Student: The target is shikimate kinase from Bacteroidota: MNLVLIGYMGSGKSAVGRALAQTLDFQFNDLDQLIEQSESQTIAGIFQTKGEIYFRKKEAEAIRDVLSKNKKVVLATGGGTPCYGNTMDFLLQQPNVSTIYLKTSLEVLTGRLFIEKESRPLIAHLKSTEDLNDFIRKHLFERTAVYERANEIVITDGLEVTEIVREIIARLF

The starting binder is: MSEEEKRLEKAENVGRDSVKDAVEDLKEEGKELTRENLKEMAMAKLEAYLEYGSADGLEEMREEIDENIDEVLS

Predicted complex (target, then binder):
């Protein structure tokens, strides 16, 4: 069984994914890293030379490749990964794949991302927590319908990584 | 090439590709190529870029989007 983590930026997909894979003795992969390795360039570079449609095509190819070659992988995805094209439909149709939405509240996301905003170009220009909260609310709202389709939804608020991992395992096994 | 020239070239590329991809996705979705639809879709492409790329030159990228939309509609 392969596990695919989805959720908004700041939800902890990589940290949870690594800990989950370690606990299950599964392989861990970060989808963005797989794409950059396959393309021998950064994703920013892909956008600057080829654009989003090309990037999303390569993203879909990487997803299919990693899931076809593995029986025990935890795959952490980008925030937009399930939201483009038919990617979420594809994931839900795979009998050997379980999708897990790491659901983090708007309040918690705003607090985390405000601390991190200088390192995140999408939000770096937002000067106040109020402006960031408004941006996240709108952006998350556009994505929520896709995320909520996941096979499992785990609320992360108030939980440490080890507690989130335990919750995921309890739901799957 | 100077840092300003690199920033402007990046903005031209990102802006052009954002509008080009917006046209393609709007056609795929069966939506009309209005200024409103083009702007909304192109800005969504810019947001996708900004999840990975630098915001350096962001205002120039917005200007390039508007200019490329004008060209599509002319």
């Amino acid at each position: 069984m392969n596990l695919v983590l989805i959720g908004y930026m700041g939800s902890g997909k990589s940290a949870v994914g690594r800990a989950l894979a370690q606990t299950l003795d599964f392989q861990f992969n970060d989808l963005d890293q797989l794409i950059e390795q396959s393309e021998s360039q950064t994703i920013a570079g892909i956008f600057q030379t080829k654009g989003e449609i090309y990037f999303r095509k390569k993203e879909a190819e990487a997803i299919r490749d990693v899931l076809s070659k593995n029986k025990k992988v935890v795959l952490a995805t980008g925030g937009g990964t399930p939201c483009y094209g038919n990617t979420m439909d594809f994931l839900l149709q795979q009998p050997n794949v379980s999708t897990i939405y790491l659901k983090t509240s708007l309040e918690v996301l705003t607090g985390r991302l405000f601390i991190e905003k200088e390192s995140r170009p999408l939000i770096a220009h937002l000067k106040s927590t109020e402006d960031l909260n408004d941006f996240i609310r709108k952006h998350l709202f556009e994505r929520t319908a896709v995320y909520e389709r996941a096979n499992e939804i785990v609320i992360t608020d108030g939980l440490e990584v080890t507690e989130i991992v335990r919750e995921i395992i309890a739901r799957l096994f | 090439m100077s840092e300003e020239e690199k920033r402007l070239e990046k903005a031209e590329n990102v802006g052009r590709d954002s509008v080009k991809d917006a046209v393609e996705d709007l056609k795929e979705e069966g939506k009309e190529l209005t200024r409103e639809n083009l702007k909304e879709m192109a800005m969504a492409k810019l947001e996708a870029y900004l999840e990975y790329g630098s915001a350096d030159g962001l205002e120039e990228m917005r200007e390039e989007i508007d200019e490329n939309i004008d060209e599509v509609l002319s």

Tutor: Every structure and binding outcome here is a computed prediction, not a laboratory measurement.

Student: Tell me plainly whether p.Leu50Trp + p.Gly53Trp helps or harms binding.

Tutor: It harms predicted binding greatly. The binder's Leu50, in helix 2, rests against target Pro121 and Leu122 and shares a backbone hydrogen bond with the latter. Its Gly53, in the following loop, grazes target Ala44 and Pro121. The mutant cannot be placed confidently on the target, perhaps because two bulky rings need more room than is available.

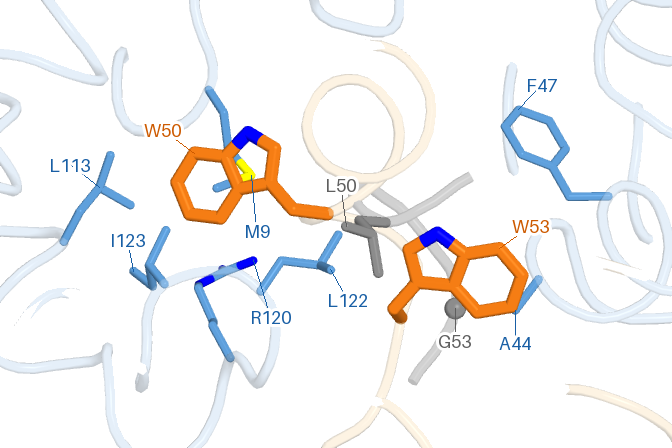
The p.Leu50Trp + p.Gly53Trp sites, with old side chains gray, new ones orange, and target residues, including Ala44, Phe47 and Leu122, blue. Only one of the repeated predictions is pictured each time, with dashes for its possible hydrogen bonds; the text counts only contacts that most of the models share.

Student: Should I expect p.Tyr52Asn + p.Ala55Lys to boost binding?

Tutor: No, expect a steep decline. Binder Tyr52 nestles among target Asp32, Ile43, Phe47 and Phe55, while binder Ala55 meets target Pro121. No reliable complex emerges for the mutant. Small, polar asparagine probably suits that largely hydrophobic pocket poorly, though the lysine may contribute.

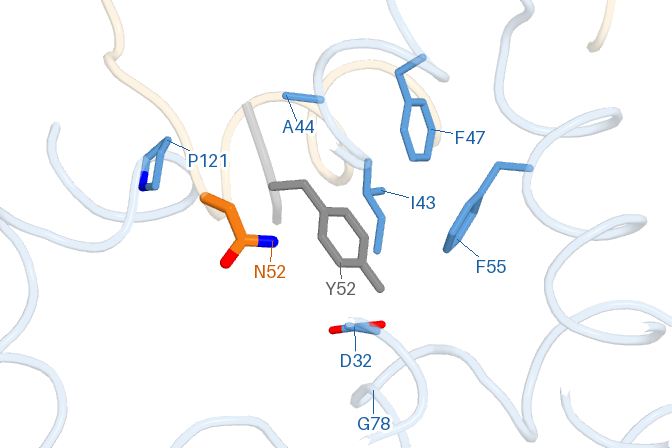
The p.Tyr52Asn substitution, overlaid on the earlier pose, with target Asp32, Ile43, Phe47 and Phe55.

Student: Which direction does affinity move with p.Glu51Asp + p.Ala55Leu?

Tutor: Sharply downward, by prediction. Binder Glu51 forms a salt bridge with target Arg143, and the mutant has no dependable binding position. Aspartate keeps the charge but may lack the reach, and leucine could crowd target Pro121.

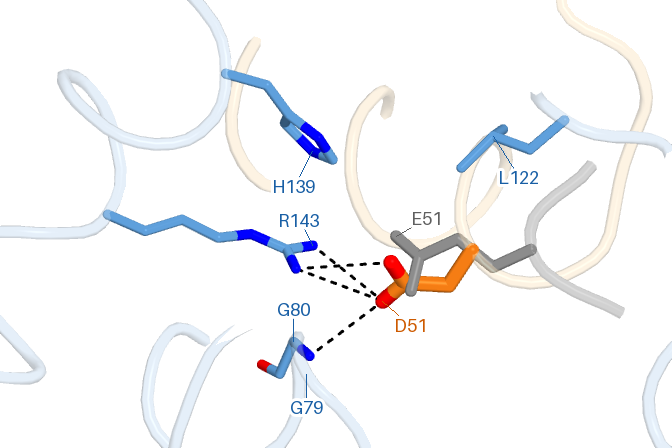
The p.Glu51Asp substitution with target Leu122, His139 and Arg143.

Student: Does p.Leu50Pro + p.Ala55Trp help or harm?

Tutor: It harms modelled binding badly, leaving the docking uncertain. Proline lacks an amide hydrogen and tends to distort helices, which could disturb the backbone pairing with target Leu122. Tryptophan also adds considerable bulk where alanine meets target Pro121.

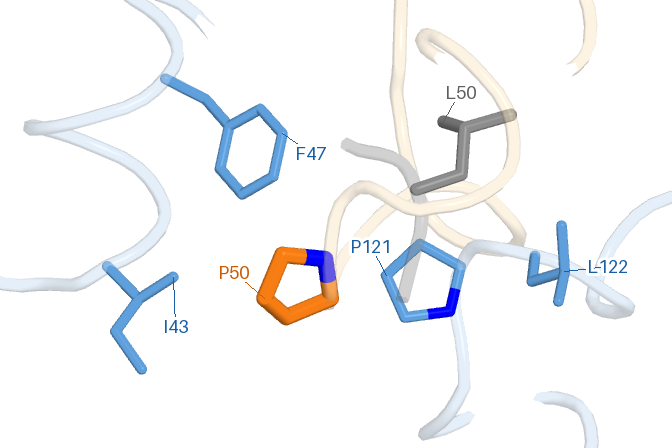
The p.Leu50Pro substitution, overlaid on the earlier pose, with target Pro121 and Leu122.

Student: Is a boost likely from p.Tyr52His + p.Ala55Gly?

Tutor: No, expect a decline. Of the tyrosine's pocket contacts, binder His52 keeps only target Ile43, and binder Gly55 merely brushes target Pro121. The binder's Tyr49 and Glu51 pick up target Ala44 and Leu122 respectively, and its Glu47 is no longer near the like-charged target Glu142. Those gains apparently fail to offset an emptier pocket or a looser loop.

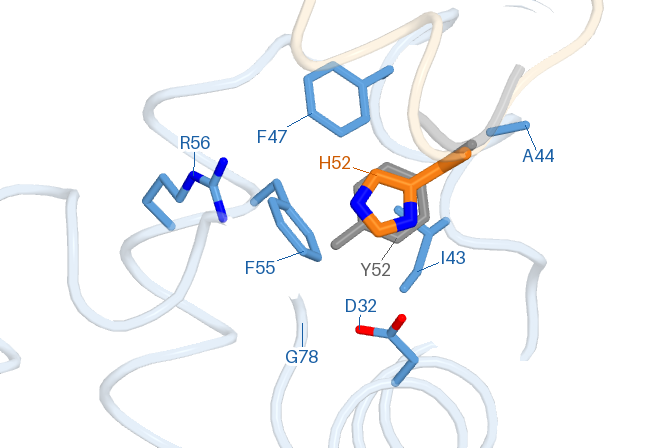
The p.Tyr52His substitution with target Asp32, Ile43, Phe47 and Phe55.

Student: Where does affinity go with p.Lys45Tyr + p.Leu50Ile + p.Ala55Ile?

Tutor: Far downward in the prediction, with no trustworthy bound arrangement. Binder Lys45 makes a salt bridge with target Glu52 that neutral tyrosine cannot reproduce. The isoleucines, which branch close to the backbone, may also fit awkwardly beside target Pro121.

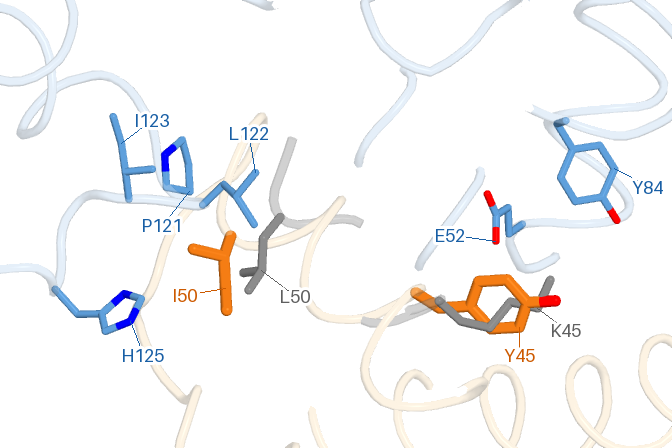
The p.Lys45Tyr + p.Leu50Ile sites, overlaid on the earlier pose, with target Glu52, Pro121 and Leu122.

Student: Is p.Ala48Thr + p.Arg62Phe helpful or harmful?

Tutor: Very harmful to computed binding. Binder Ala48 tucks against target Phe47 and Glu52, whereas binder Arg62, in helix 3, only skims target His125. The mutant's placement is unresolved. Threonine may be too large for the alanine's niche, but the two effects cannot be separated.

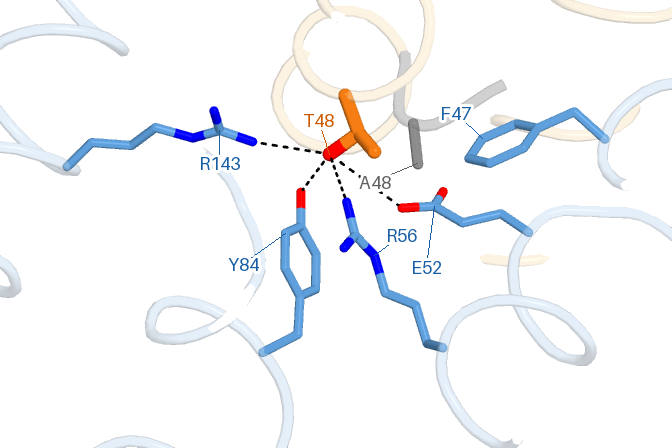
The p.Ala48Thr substitution with target Phe47, Glu52 and Arg56.

Student: Should p.Val14Arg + p.Asp25Ile + p.Glu51Tyr strengthen binding?

Tutor: No, expect a large drop. In binder helix 1, Val14 touches target Gln48, and Asp25 contacts target Ile53 and hydrogen-bonds to target Tyr84. No convincing complex forms with the mutant, possibly because it removes the carboxylates facing both Tyr84 and Arg143 of the target.

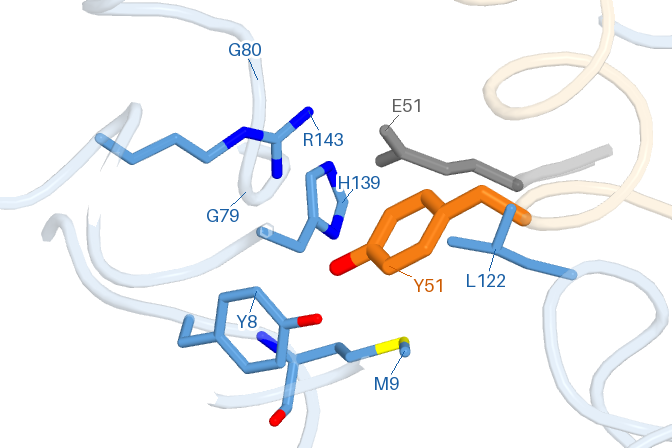
The p.Glu51Tyr substitution, overlaid on the earlier pose, with target Leu122, His139 and Arg143.

Student: Which way does p.Lys45Asn + p.Tyr52Asn move affinity?

Tutor: Steeply downward, as modelled, and the binder finds no clear seat. Asparagine offers neither the positive charge that pairs with target Glu52 nor the ring that lies against target Phe47 and Phe55. Either loss could matter.

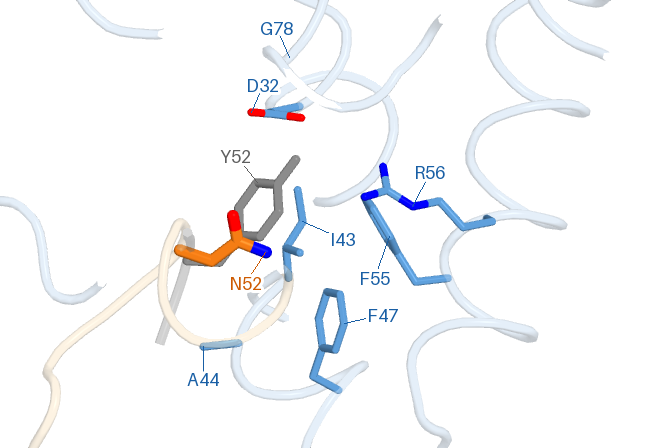
The p.Tyr52Asn substitution, overlaid on the earlier pose, with target Ile43, Phe47 and Phe55.

Student: Tell me whether p.Asp21Gln + p.Tyr52Phe helps or harms.

Tutor: It harms predicted binding severely. Binder Asp21 hydrogen-bonds to the backbone of target Glu52 and Ile53, a geometry that longer glutamine may miss. Phenylalanine preserves the ring of binder Tyr52 but drops its hydroxyl. Without a credible structure for the mutant complex, the cause stays open.

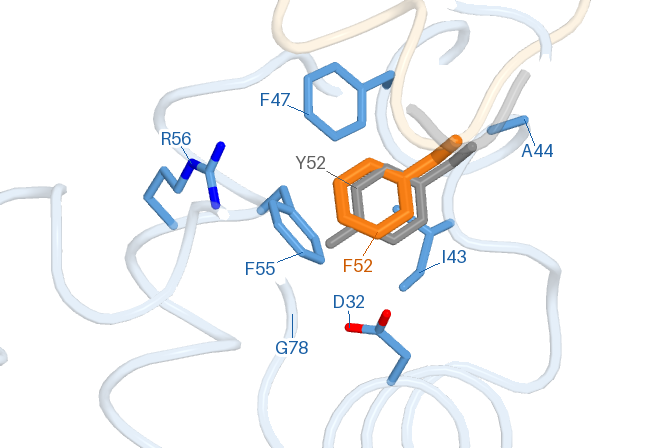
The p.Tyr52Phe substitution with target Asp32, Ile43, Phe47 and Phe55.

Student: Should I expect a boost from p.Met43Glu + p.Glu71Ala?

Tutor: Yes, a boost is predicted, and this mutant replaces the starting design as the running best. Neither binder position, in helices 2 and 3 respectively, touches the target consistently before or after, and binder Ala55 loses its contact with target Pro121. The contacts do not explain the gain.

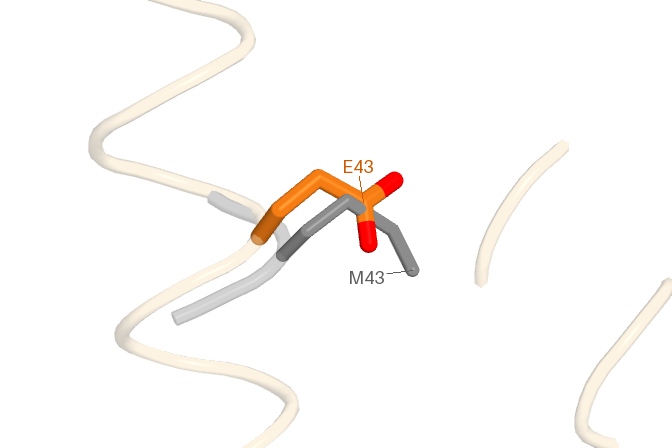
The p.Met43Glu substitution, with no target residue near enough to draw.

Student: Which direction does affinity take with p.Lys45His + p.Tyr49Phe?

Tutor: It is predicted to fall far below that of the running best. Binder His45 still touches target Glu52, but a hydrogen bond replaces the salt bridge. Binder Phe49 stays against target Phe47 and Gln48, without the tyrosine's hydrogen bond to Gln48. Binder Asp25 also lets go of target Ile53 and Tyr84, while binder Lys20 gains a hydrogen bond to the backbone of target Lys50. Weaker polar pairing overall may be responsible.

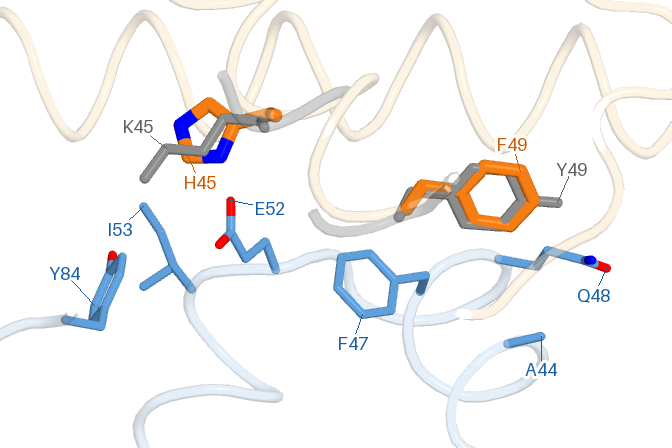
The p.Lys45His + p.Tyr49Phe sites with target Phe47, Gln48 and Glu52.

Student: Does p.Tyr49Phe + p.Glu51Ile help binding or hurt it?

Tutor: It hurts computed binding greatly, and no well-defined complex remains. The binder gives up both the hydroxyl facing target Gln48 and the charge facing target Arg143, suggesting that hydrophobic bulk is a poor replacement for at least one.

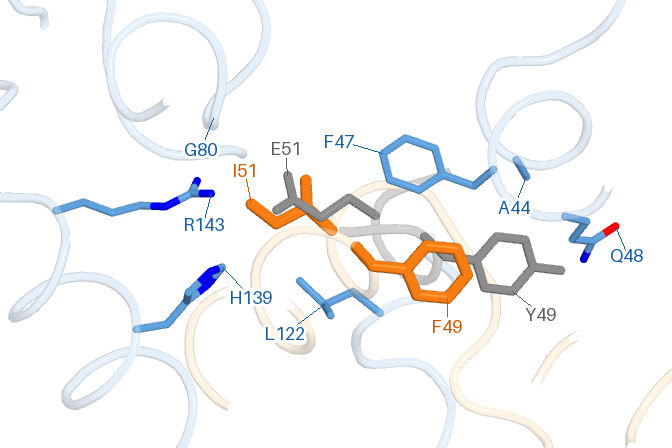
The p.Tyr49Phe + p.Glu51Ile sites with target Phe47, Gln48, Leu122 and Arg143.

Student: Is p.Val14Ile + p.Asp21Ala likely to boost binding?

Tutor: Yes, expect a boost, and both substitutions join the running best. The larger binder Ile14 reaches target Phe47 as well as Gln48. Binder Ala21 still touches target Ile53 but gives up the aspartate's hydrogen bonds, while binder Asp17 now bonds to the backbone of target Glu52 and binder Tyr49 reaches target Ala44. The binder's Asp25 loses target Ile53 and Tyr84, and its Lys45 sits less closely against target Glu52. Added hydrophobic contact may outweigh the losses, though neither substitution is tested alone.

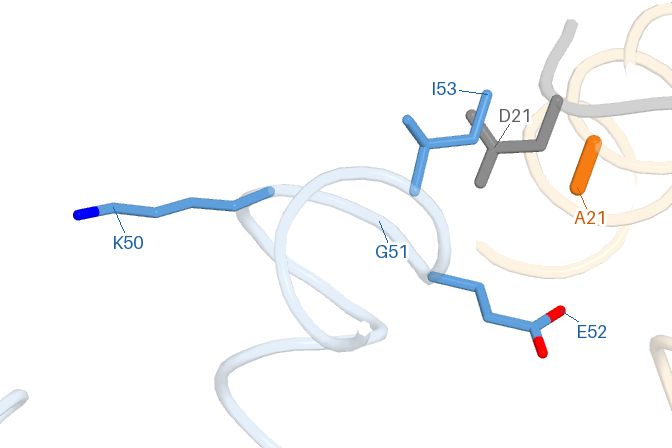
The p.Asp21Ala substitution with target Gly51, Glu52 and Ile53.

Student: How does affinity move with p.Asp17Glu + p.Leu50Phe + p.Gly53Asp?

Tutor: Markedly downward, by prediction. Binder Glu17 touches target Lys50 and Gly51 but loses the bond to the target's Glu52 backbone. Binder Phe50 keeps leucine's contacts, and binder Asp53 adds contact with target Ala44 and a hydrogen bond to target Gln48. Binder Glu47, however, approaches the like-charged target Glu142. That repulsion and the lost backbone bond may count for more than the new contacts.

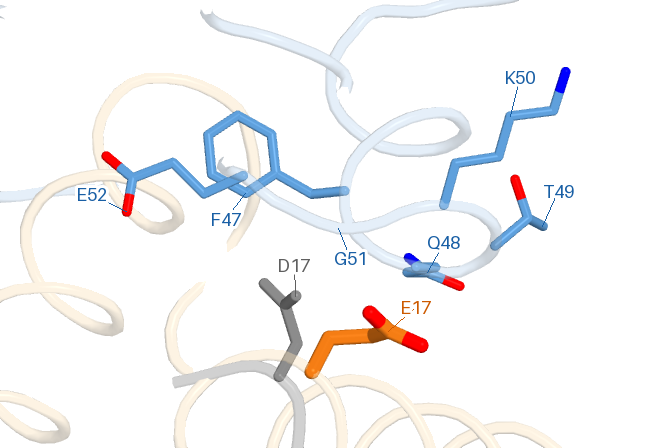
The p.Asp17Glu substitution with target Lys50, Gly51 and Glu52.

Student: Plainly, does p.Ile14Leu + p.Asp17His + p.Ser54Val help or harm?

Tutor: It does great harm to modelled binding. The binder's Leu14 and Ala48 both lose target Phe47, and its His17 bonds to the target backbone at Lys50 instead of Glu52. In the binder's loop, Ser54 only grazes target Pro121, whereas Val54 settles on target Ala44 and Gln48. Binder Tyr49 loses its contact with the former and its hydrogen bond to the latter. A looser fit around target Phe47 is a plausible cause.

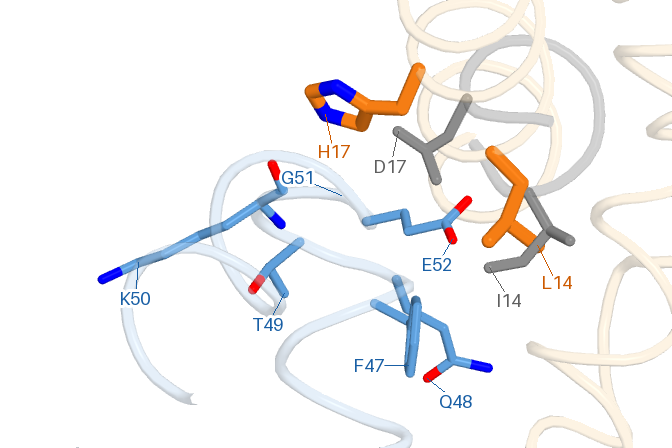
The p.Ile14Leu + p.Asp17His sites with target Phe47, Gln48, Lys50 and Gly51.

Student: Should I expect stronger binding from p.Asp17Asn + p.Tyr49Phe?

Tutor: No, expect a major decline. Binder Asn17 stays against target Gly51, but its hydrogen bond goes to the backbone of target Phe47 rather than Glu52. Binder Phe49 keeps target Ala44 and Phe47 and loses the bond to target Gln48. These modest shifts do not clearly account for so large a fall.

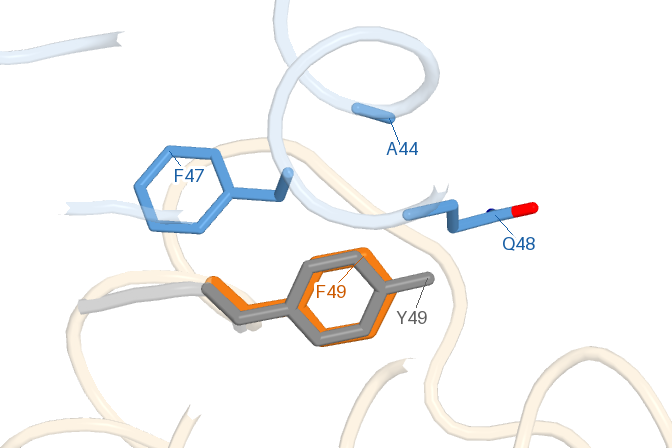
The p.Tyr49Phe substitution with target Ala44, Phe47 and Gln48.

Student: Which way does affinity go with p.Asp17Asn + p.Ala21Asp + p.Glu60Asp?

Tutor: Upward in the prediction, making this the running best. Binder Asn17 trades the target's Glu52 backbone for that of Phe47 and Gln48, while the restored binder Asp21 bonds to the backbone of target Glu52 and Ile53. Asparagine can donate hydrogen bonds to carbonyls and aspartate accepts them from amides, so the pair may be complementary. The binder's Asn13, Asp25 and Lys45 gain contact with target Gln48, Ile53 and Glu52 respectively, while its position 60, in helix 3, has no lasting contact either way. Binder Tyr49 loses its hydrogen bond to target Gln48, so that bond seems dispensable here.

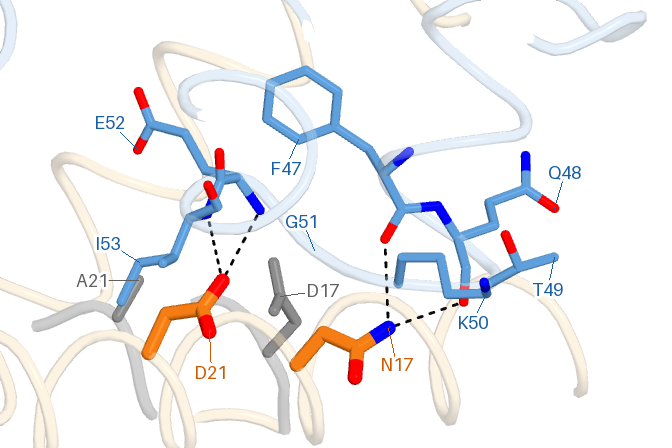
The p.Asp17Asn + p.Ala21Asp sites with target Phe47, Gln48, Glu52 and Ile53.

Student: Which design is best overall?

Tutor: That one, which differs from the start by p.Val14Ile + p.Asp17Asn + p.Met43Glu + p.Glu60Asp + p.Glu71Ala. Its predicted binding is far better than the starting design's, and its interface is confidently modelled. Its sequence is: MSEEEKRLEKAENIGRNSVKDAVEDLKEEGKELTRENLKEMAEAKLEAYLEYGSADGLEDMREEIDENIDAVLS

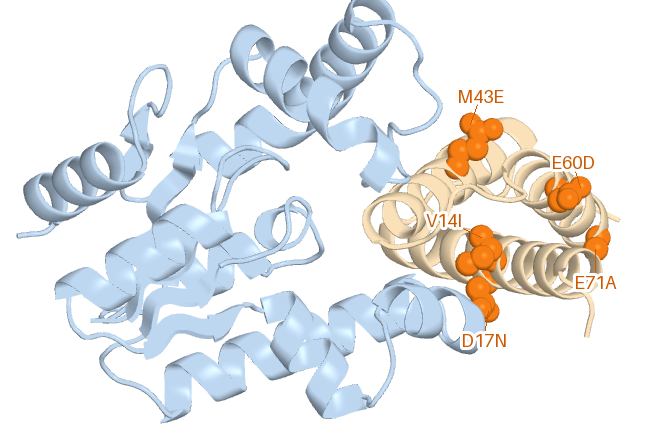
The whole final complex, with the target pale blue, the binder pale orange, and side chains that differ from the start as orange spheres.

Student: What does this target want from a binder?

Tutor: The predictions favor two helices gathered around target Phe47. On binder helix 1, they favor hydrophobic Ile14 against that ring, with short polar Asn17 and Asp21 bonding to the nearby target backbone, although alanine at 21 also appears in an improved mutant.

On binder helix 2, they favor small Ala48, aromatic Tyr49 and a pocket-filling Tyr52, with Leu50 against target Leu122. Charge should be complementary, with binder Lys45 facing target Glu52 and binder Glu51 facing target Arg143.

They argue against shrinking binder Tyr52, removing those charges, or enlarging the binder's loop residues 53 to 55. Every mutant with phenylalanine at binder position 49 also fares badly, for reasons the contacts leave unclear. Because the substitutions always come in combination, each preference remains an inference.